Designing an antibody against an acyl carrier protein

The target is the acyl carrier protein of Phenylobacterium aquaticum: MIERIRKLVAEFAGTNVDVGKLGDDGDLYRAGMTSHASVQLMLGLEEAFDIEFPEDLLTPDTFSSISAIAKALDGLGVGVAS

The starting antibody Fv, numbered sequentially along each chain: VH: DVQLQESGPSLVKPSQTLSLTCSVTGDSISLNAYSWIRKFPGNRLEYMGYVFWDGATLYNPSLKSRISITRDTSKNQYYLDLNSVTTEDTATYYCANVVTMYWGQGTLVTVSA VL: DIVLTQSPATLSVTPGNSVSLSCRASQSVERFLHWYQQKSHESPRLLIKYAHRLASGIPSRFRGRGRGTRFRLSINSVETEDFGMYFCQQVLKDPTTFGGGTKLEIK

All structures and binding changes here are computed predictions, with no measurement to confirm them.

Problem: Heavy Tyr50 rests against target His36, and heavy Thr100 against target Glu55. What do heavy Y50F and T100E do?

Solution: The pair scores below the starting sequence and yields no reliable complex. A glutamate beside Glu55 may be repelled, though the lost tyrosine hydroxyl could also matter.

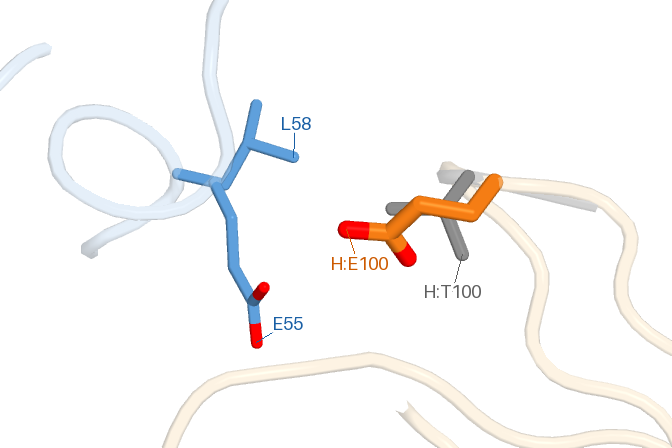
Heavy T100E near target Glu55 and Leu58, with the old side chain gray, the new one orange and target residues blue. These views use one predicted model apiece and draw its polar contacts as dashes; the text follows the consensus of the predictions, so the two can differ.

Problem: Heavy Leu31 grazes target Leu58, Thr59 and Pro60, while heavy Phe52 lies against target Ser35, His36 and Val39. How do heavy L31T and F52Y fare?

Solution: They are expected to help, and this design becomes the parent sequence. Tyr52 keeps the ring contacts and adds a hydrogen bond to His36, a plausible source of the gain. Thr31 remains marginal.

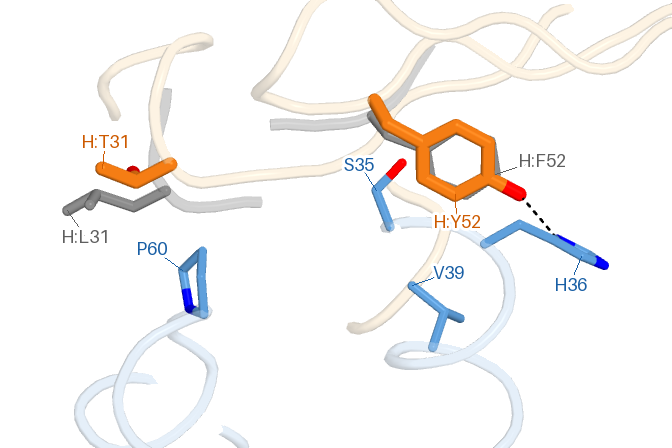
Heavy F52Y and L31T with target Ser35, His36, Val39 and Pro60.

Problem: Heavy Thr100 meets target Glu55, light Arg53 forms a salt bridge with target Asp50, and light Ser56 skims target Glu52. What follows from heavy T100S with light R53P and S56R?

Solution: The result is inferior by the score. All three new residues make only faint contact. Proline cannot replace arginine's charge or its hydrogen bond to the Asp50 backbone, which probably contributes.

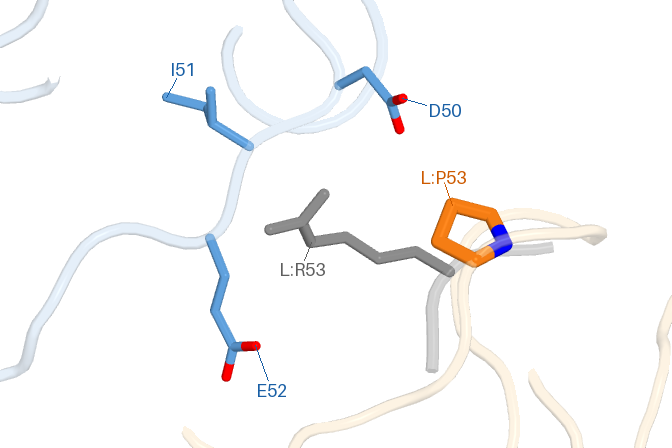
Light R53P beside target Asp50, Ile51 and Glu52.

Problem: Heavy Tyr52 and light Asp94 hydrogen-bond to target His36, and heavy Tyr102 to target Glu55. What happens with heavy Y52W and Y102G plus light D94R?

Solution: This step scores far below the parent sequence, with no dependable binding geometry. Three hydrogen-bonding residues change together, so none can be singled out.

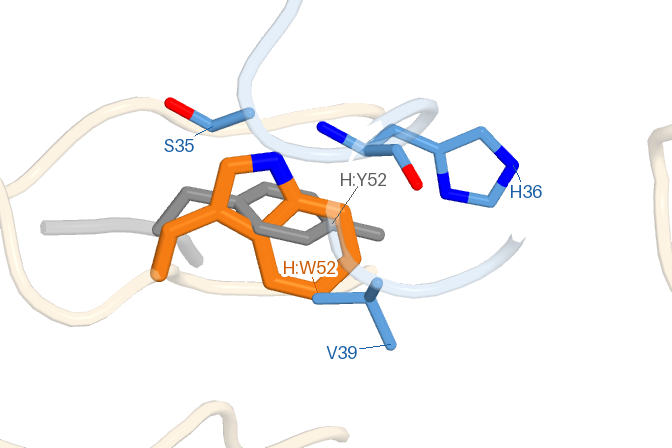
Heavy Y52W with target Ser35, His36 and Val39.

Problem: Heavy Ser30 has no consistent contact, while heavy Trp53 covers target Ser35, Val39 and Pro60. Do heavy S30G and W53F help or hurt?

Solution: They are expected to hurt, and the antibody's placement becomes uncertain. Glycine may loosen CDR-H1, or the smaller ring may fit this version of the interface less well.

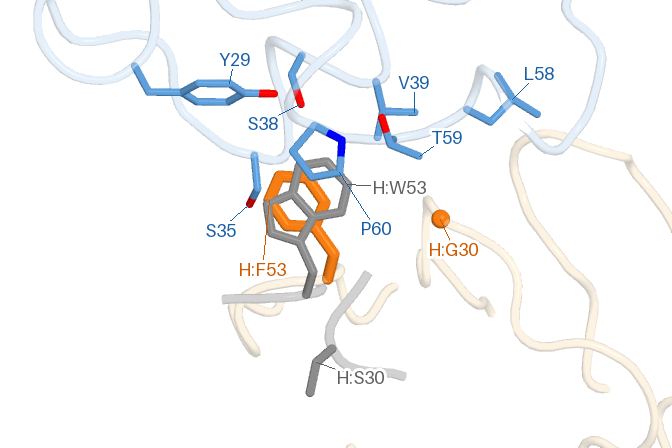
Heavy W53F and S30G near target Ser35, Val39, Leu58 and Pro60.

Problem: In CDR-L2, light Tyr50 lies along target Leu43, Glu46 and Glu47, hydrogen-bonding to Glu46. Light Leu92 brushes target Gln40. How do light Y50W and L92M compare?

Solution: The design is far inferior by the score, and no trustworthy complex emerges. Tryptophan is bulkier and lacks tyrosine's hydroxyl, so it may suit this helix poorly, although L92M could share the blame.

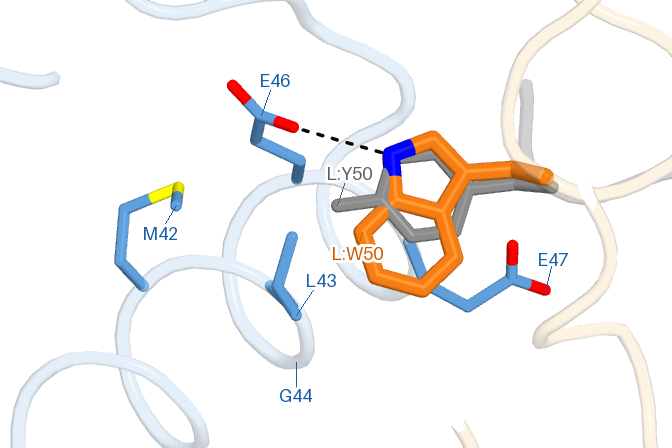
Light Y50W beside target Leu43, Glu46 and Glu47.

Problem: Heavy Ala56 just reaches target Ser35, as light Ser56 does target Glu52. What is the effect of heavy A56V and light S56G?

Solution: The score is about level, so the parent sequence stays. Val56 remains peripheral and Gly56 makes no lasting contact, suggesting that little depends on either.

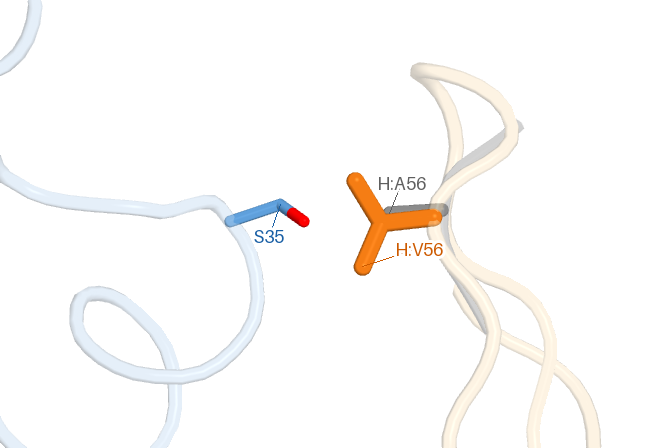
Heavy A56V next to target Ser35.

Problem: Heavy Tyr102 hydrogen-bonds to target Glu55, and light Leu92 sits at the edge of target Gln40. What about heavy Y102S and light L92V?

Solution: These are expected to hurt badly, leaving no credible docking. Serine may be too short to reach Glu55. However, each position has now figured in two large setbacks, always alongside other mutations.

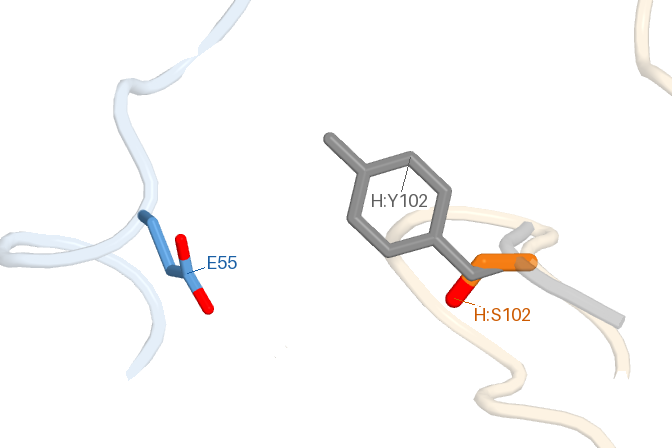
Heavy Y102S near target Glu55.

Problem: In CDR-H1, heavy Ser28 has no stable contact, and heavy Thr31 only skims target Leu58 and Pro60. Where do heavy S28T and T31L lead?

Solution: They score far above the parent sequence and are carried forward. Leu31 nestles among target Met42, Leu58, Thr59, Pro60 and Phe63, a largely hydrophobic patch. Heavy Ser30 and Leu31 form backbone hydrogen bonds with target Leu58, heavy Ile29 joins the packing, and Thr28 hydrogen-bonds to target Glu55. Leucine was marginal here at the start, so Thr28 may help seat the loop where leucine can be useful.

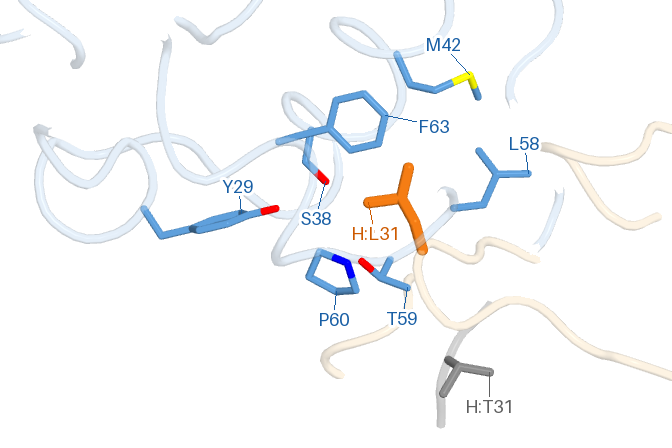
Heavy T31L, with the old binder laid onto the new pose, among target Met42, Leu58, Pro60 and Phe63.

Problem: Heavy Tyr52 hydrogen-bonds to target His36, while light Lys93 has no regular partner. What comes of heavy Y52F and light K93L?

Solution: The pair is inferior by the score. Phe52 keeps the packing without the hydrogen bond, Leu93 finds no partner, and several light-chain contacts disappear. The missing hydroxyl may cost something, but an indirect effect of K93L is also possible.

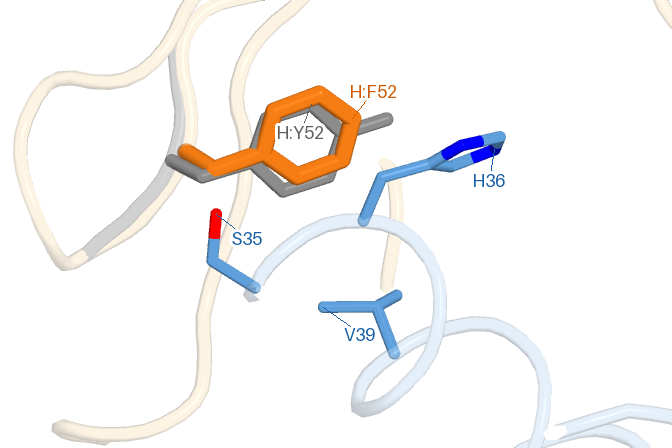
Heavy Y52F with target Ser35, His36 and Val39.

Problem: The backbone of heavy Ser30 bonds to target Leu58, and light framework Lys49 forms salt bridges with target Glu46 and Glu52. How do heavy S30G and light K49Y perform?

Solution: They score far below the parent sequence. Gly30 retains the backbone bond, but Tyr49 offers only a hydrogen bond to Glu52. Removing a positive charge from this acidic patch is a likely cause, though S30G also appeared in an earlier setback.

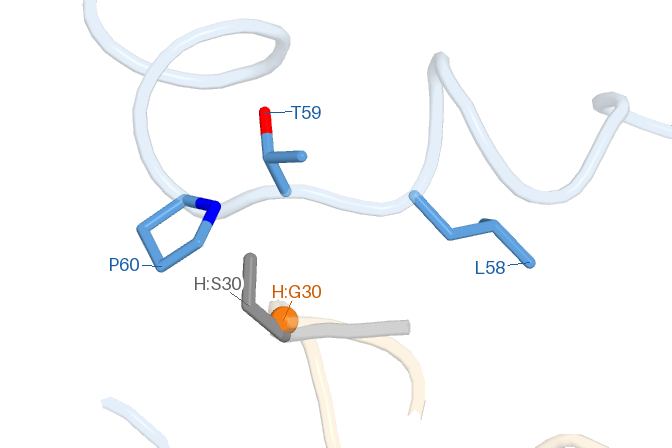
Heavy S30G beside target Leu58, Thr59 and Pro60.

Problem: Heavy Ile29 contacts target Glu55 and Leu58, heavy Tyr52 covers target Ser35, His36 and Val39, and light Tyr50 spans target Leu43, Glu46 and Glu47. What do heavy I29S and Y52P with light Y50R bring?

Solution: The combination is expected to hurt. Arg50 gains salt bridges to Glu46 and Glu47 but leaves Leu43, Ser29 hardly reaches the target, and Pro52 keeps only Ser35. The lost packing seems to outweigh the new charge pairs.

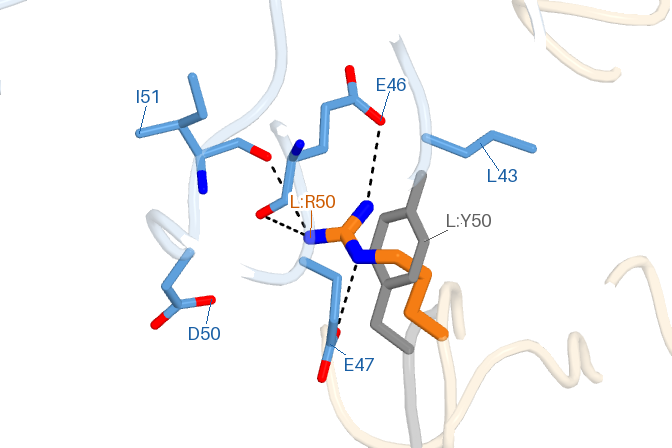
Light Y50R near target Leu43, Glu46, Glu47 and Ile51.

Problem: Heavy Tyr52 and light Asp94 hydrogen-bond to target His36, and heavy Val98 in CDR-H3 grazes target Val39. What happens with heavy Y52F and V98F plus light D94S?

Solution: This design is superior by the score and becomes the parent sequence. Both hydrogen bonds go, but Phe98 presses against target Val39 and Leu43, and light Phe32 also reaches Leu43. Since Y52F was earlier part of a loss, better coverage of this hydrophobic helix face is the likelier explanation, though D94S may contribute.

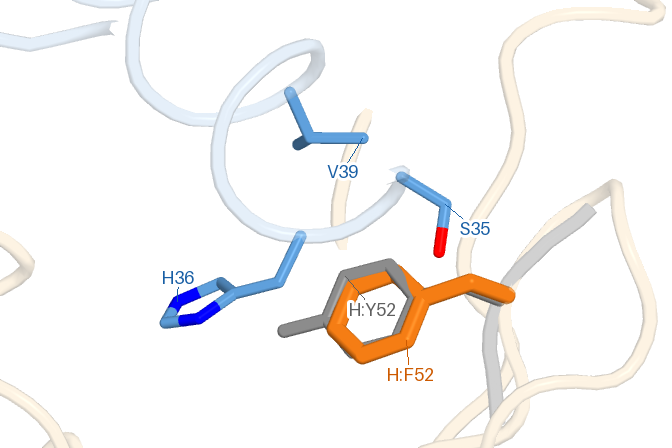
Heavy Y52F against target Ser35, His36 and Val39.

Problem: Heavy Phe52 lies over target Ser35, His36 and Val39, and heavy Asp54 hydrogen-bonds to Ser35. Light Val91 touches target Leu43 and bonds through its backbone to target Gln40. How do heavy F52Y and D54L with light V91T do?

Solution: They score far below the parent sequence, without a convincing complex. Tyrosine has worked at heavy 52 before, so suspicion falls on leucine replacing a polar partner of Ser35, or polar threonine facing Leu43.

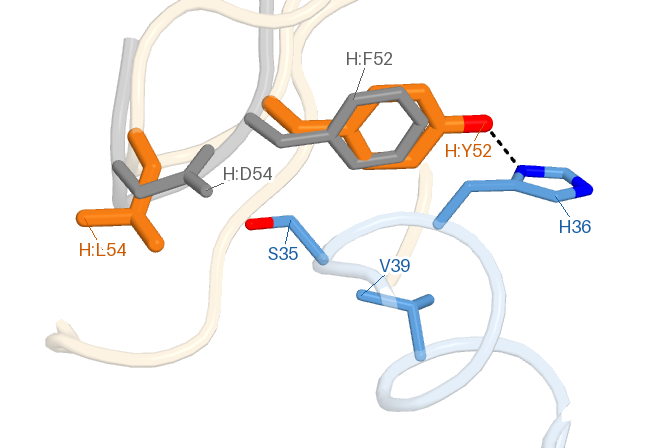
Heavy F52Y and D54L with target Ser35, His36 and Val39.

Problem: Heavy Ser30 makes its backbone bond to target Leu58. Heavy Trp53 contacts target Tyr29, Ser35 and Pro60 and hydrogen-bonds to target Ser38. Light Glu30 sits near the like-charged target Glu11. What do heavy S30T and W53F with light E30G change?

Solution: The score is essentially unchanged, and the parent sequence is kept. Thr30 preserves the backbone bond, Phe53 keeps the packing but loses the Ser38 bond, and Gly30 removes the charge clash. These effects may be small or may cancel.

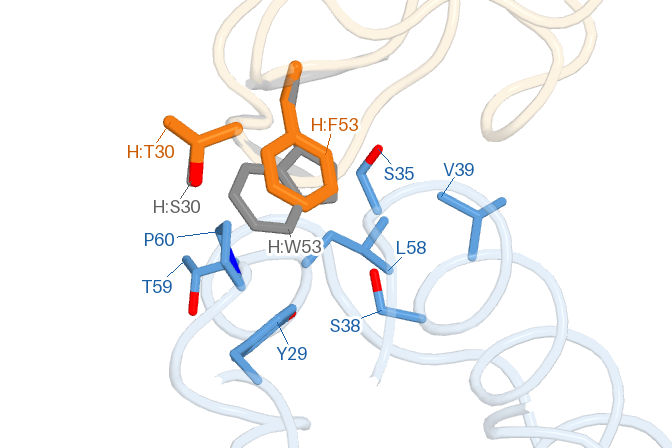
Heavy W53F and S30T near target Tyr29, Ser35, Leu58 and Pro60.

The best design comes from step 13 and scores far above the start, differing by heavy S28T and V98F and light D94S: VH: DVQLQESGPSLVKPSQTLSLTCSVTGDTISLNAYSWIRKFPGNRLEYMGYVFWDGATLYNPSLKSRISITRDTSKNQYYLDLNSVTTEDTATYYCANFVTMYWGQGTLVTVSA VL: DIVLTQSPATLSVTPGNSVSLSCRASQSVERFLHWYQQKSHESPRLLIKYAHRLASGIPSRFRGRGRGTRFRLSINSVETEDFGMYFCQQVLKSPTTFGGGTKLEIK

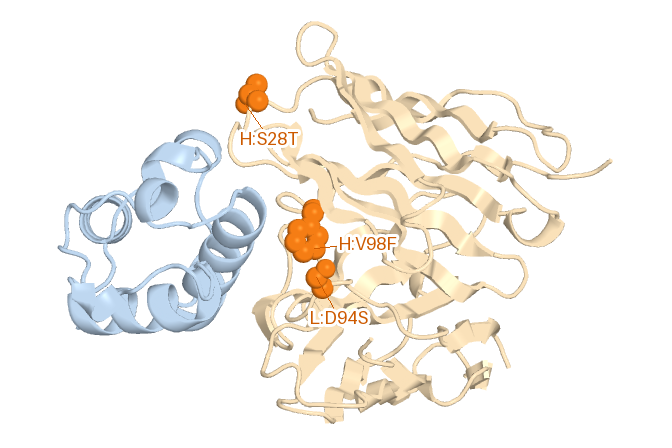
The final complex, with the target pale blue, the binder pale orange and side chains that differ from the start as orange spheres.

On this target, the predictions favor hydrophobic packing flanked by matching charges. Heavy Leu31 fills the patch around target Met42, Leu58, Pro60 and Phe63, supported by heavy Ile29, backbone hydrogen bonds and possibly heavy Thr28. Aromatic rings at heavy 52, 53 and 98 and light 32 and 50 cover the helix from target Ser35 to Glu47, with heavy Asp54 as a polar partner for Ser35. Light Lys49 and Arg53 supply positive charge to target Glu52 and Asp50.

The predictions argue against removing those positive charges, placing an acid beside target Glu55, or trading packed side chains for small ones. Glycine at heavy 30, tryptophan at heavy 52 or light 50, and changes to heavy Tyr102 or light Leu92 also call for caution, although each was tested only alongside other mutations.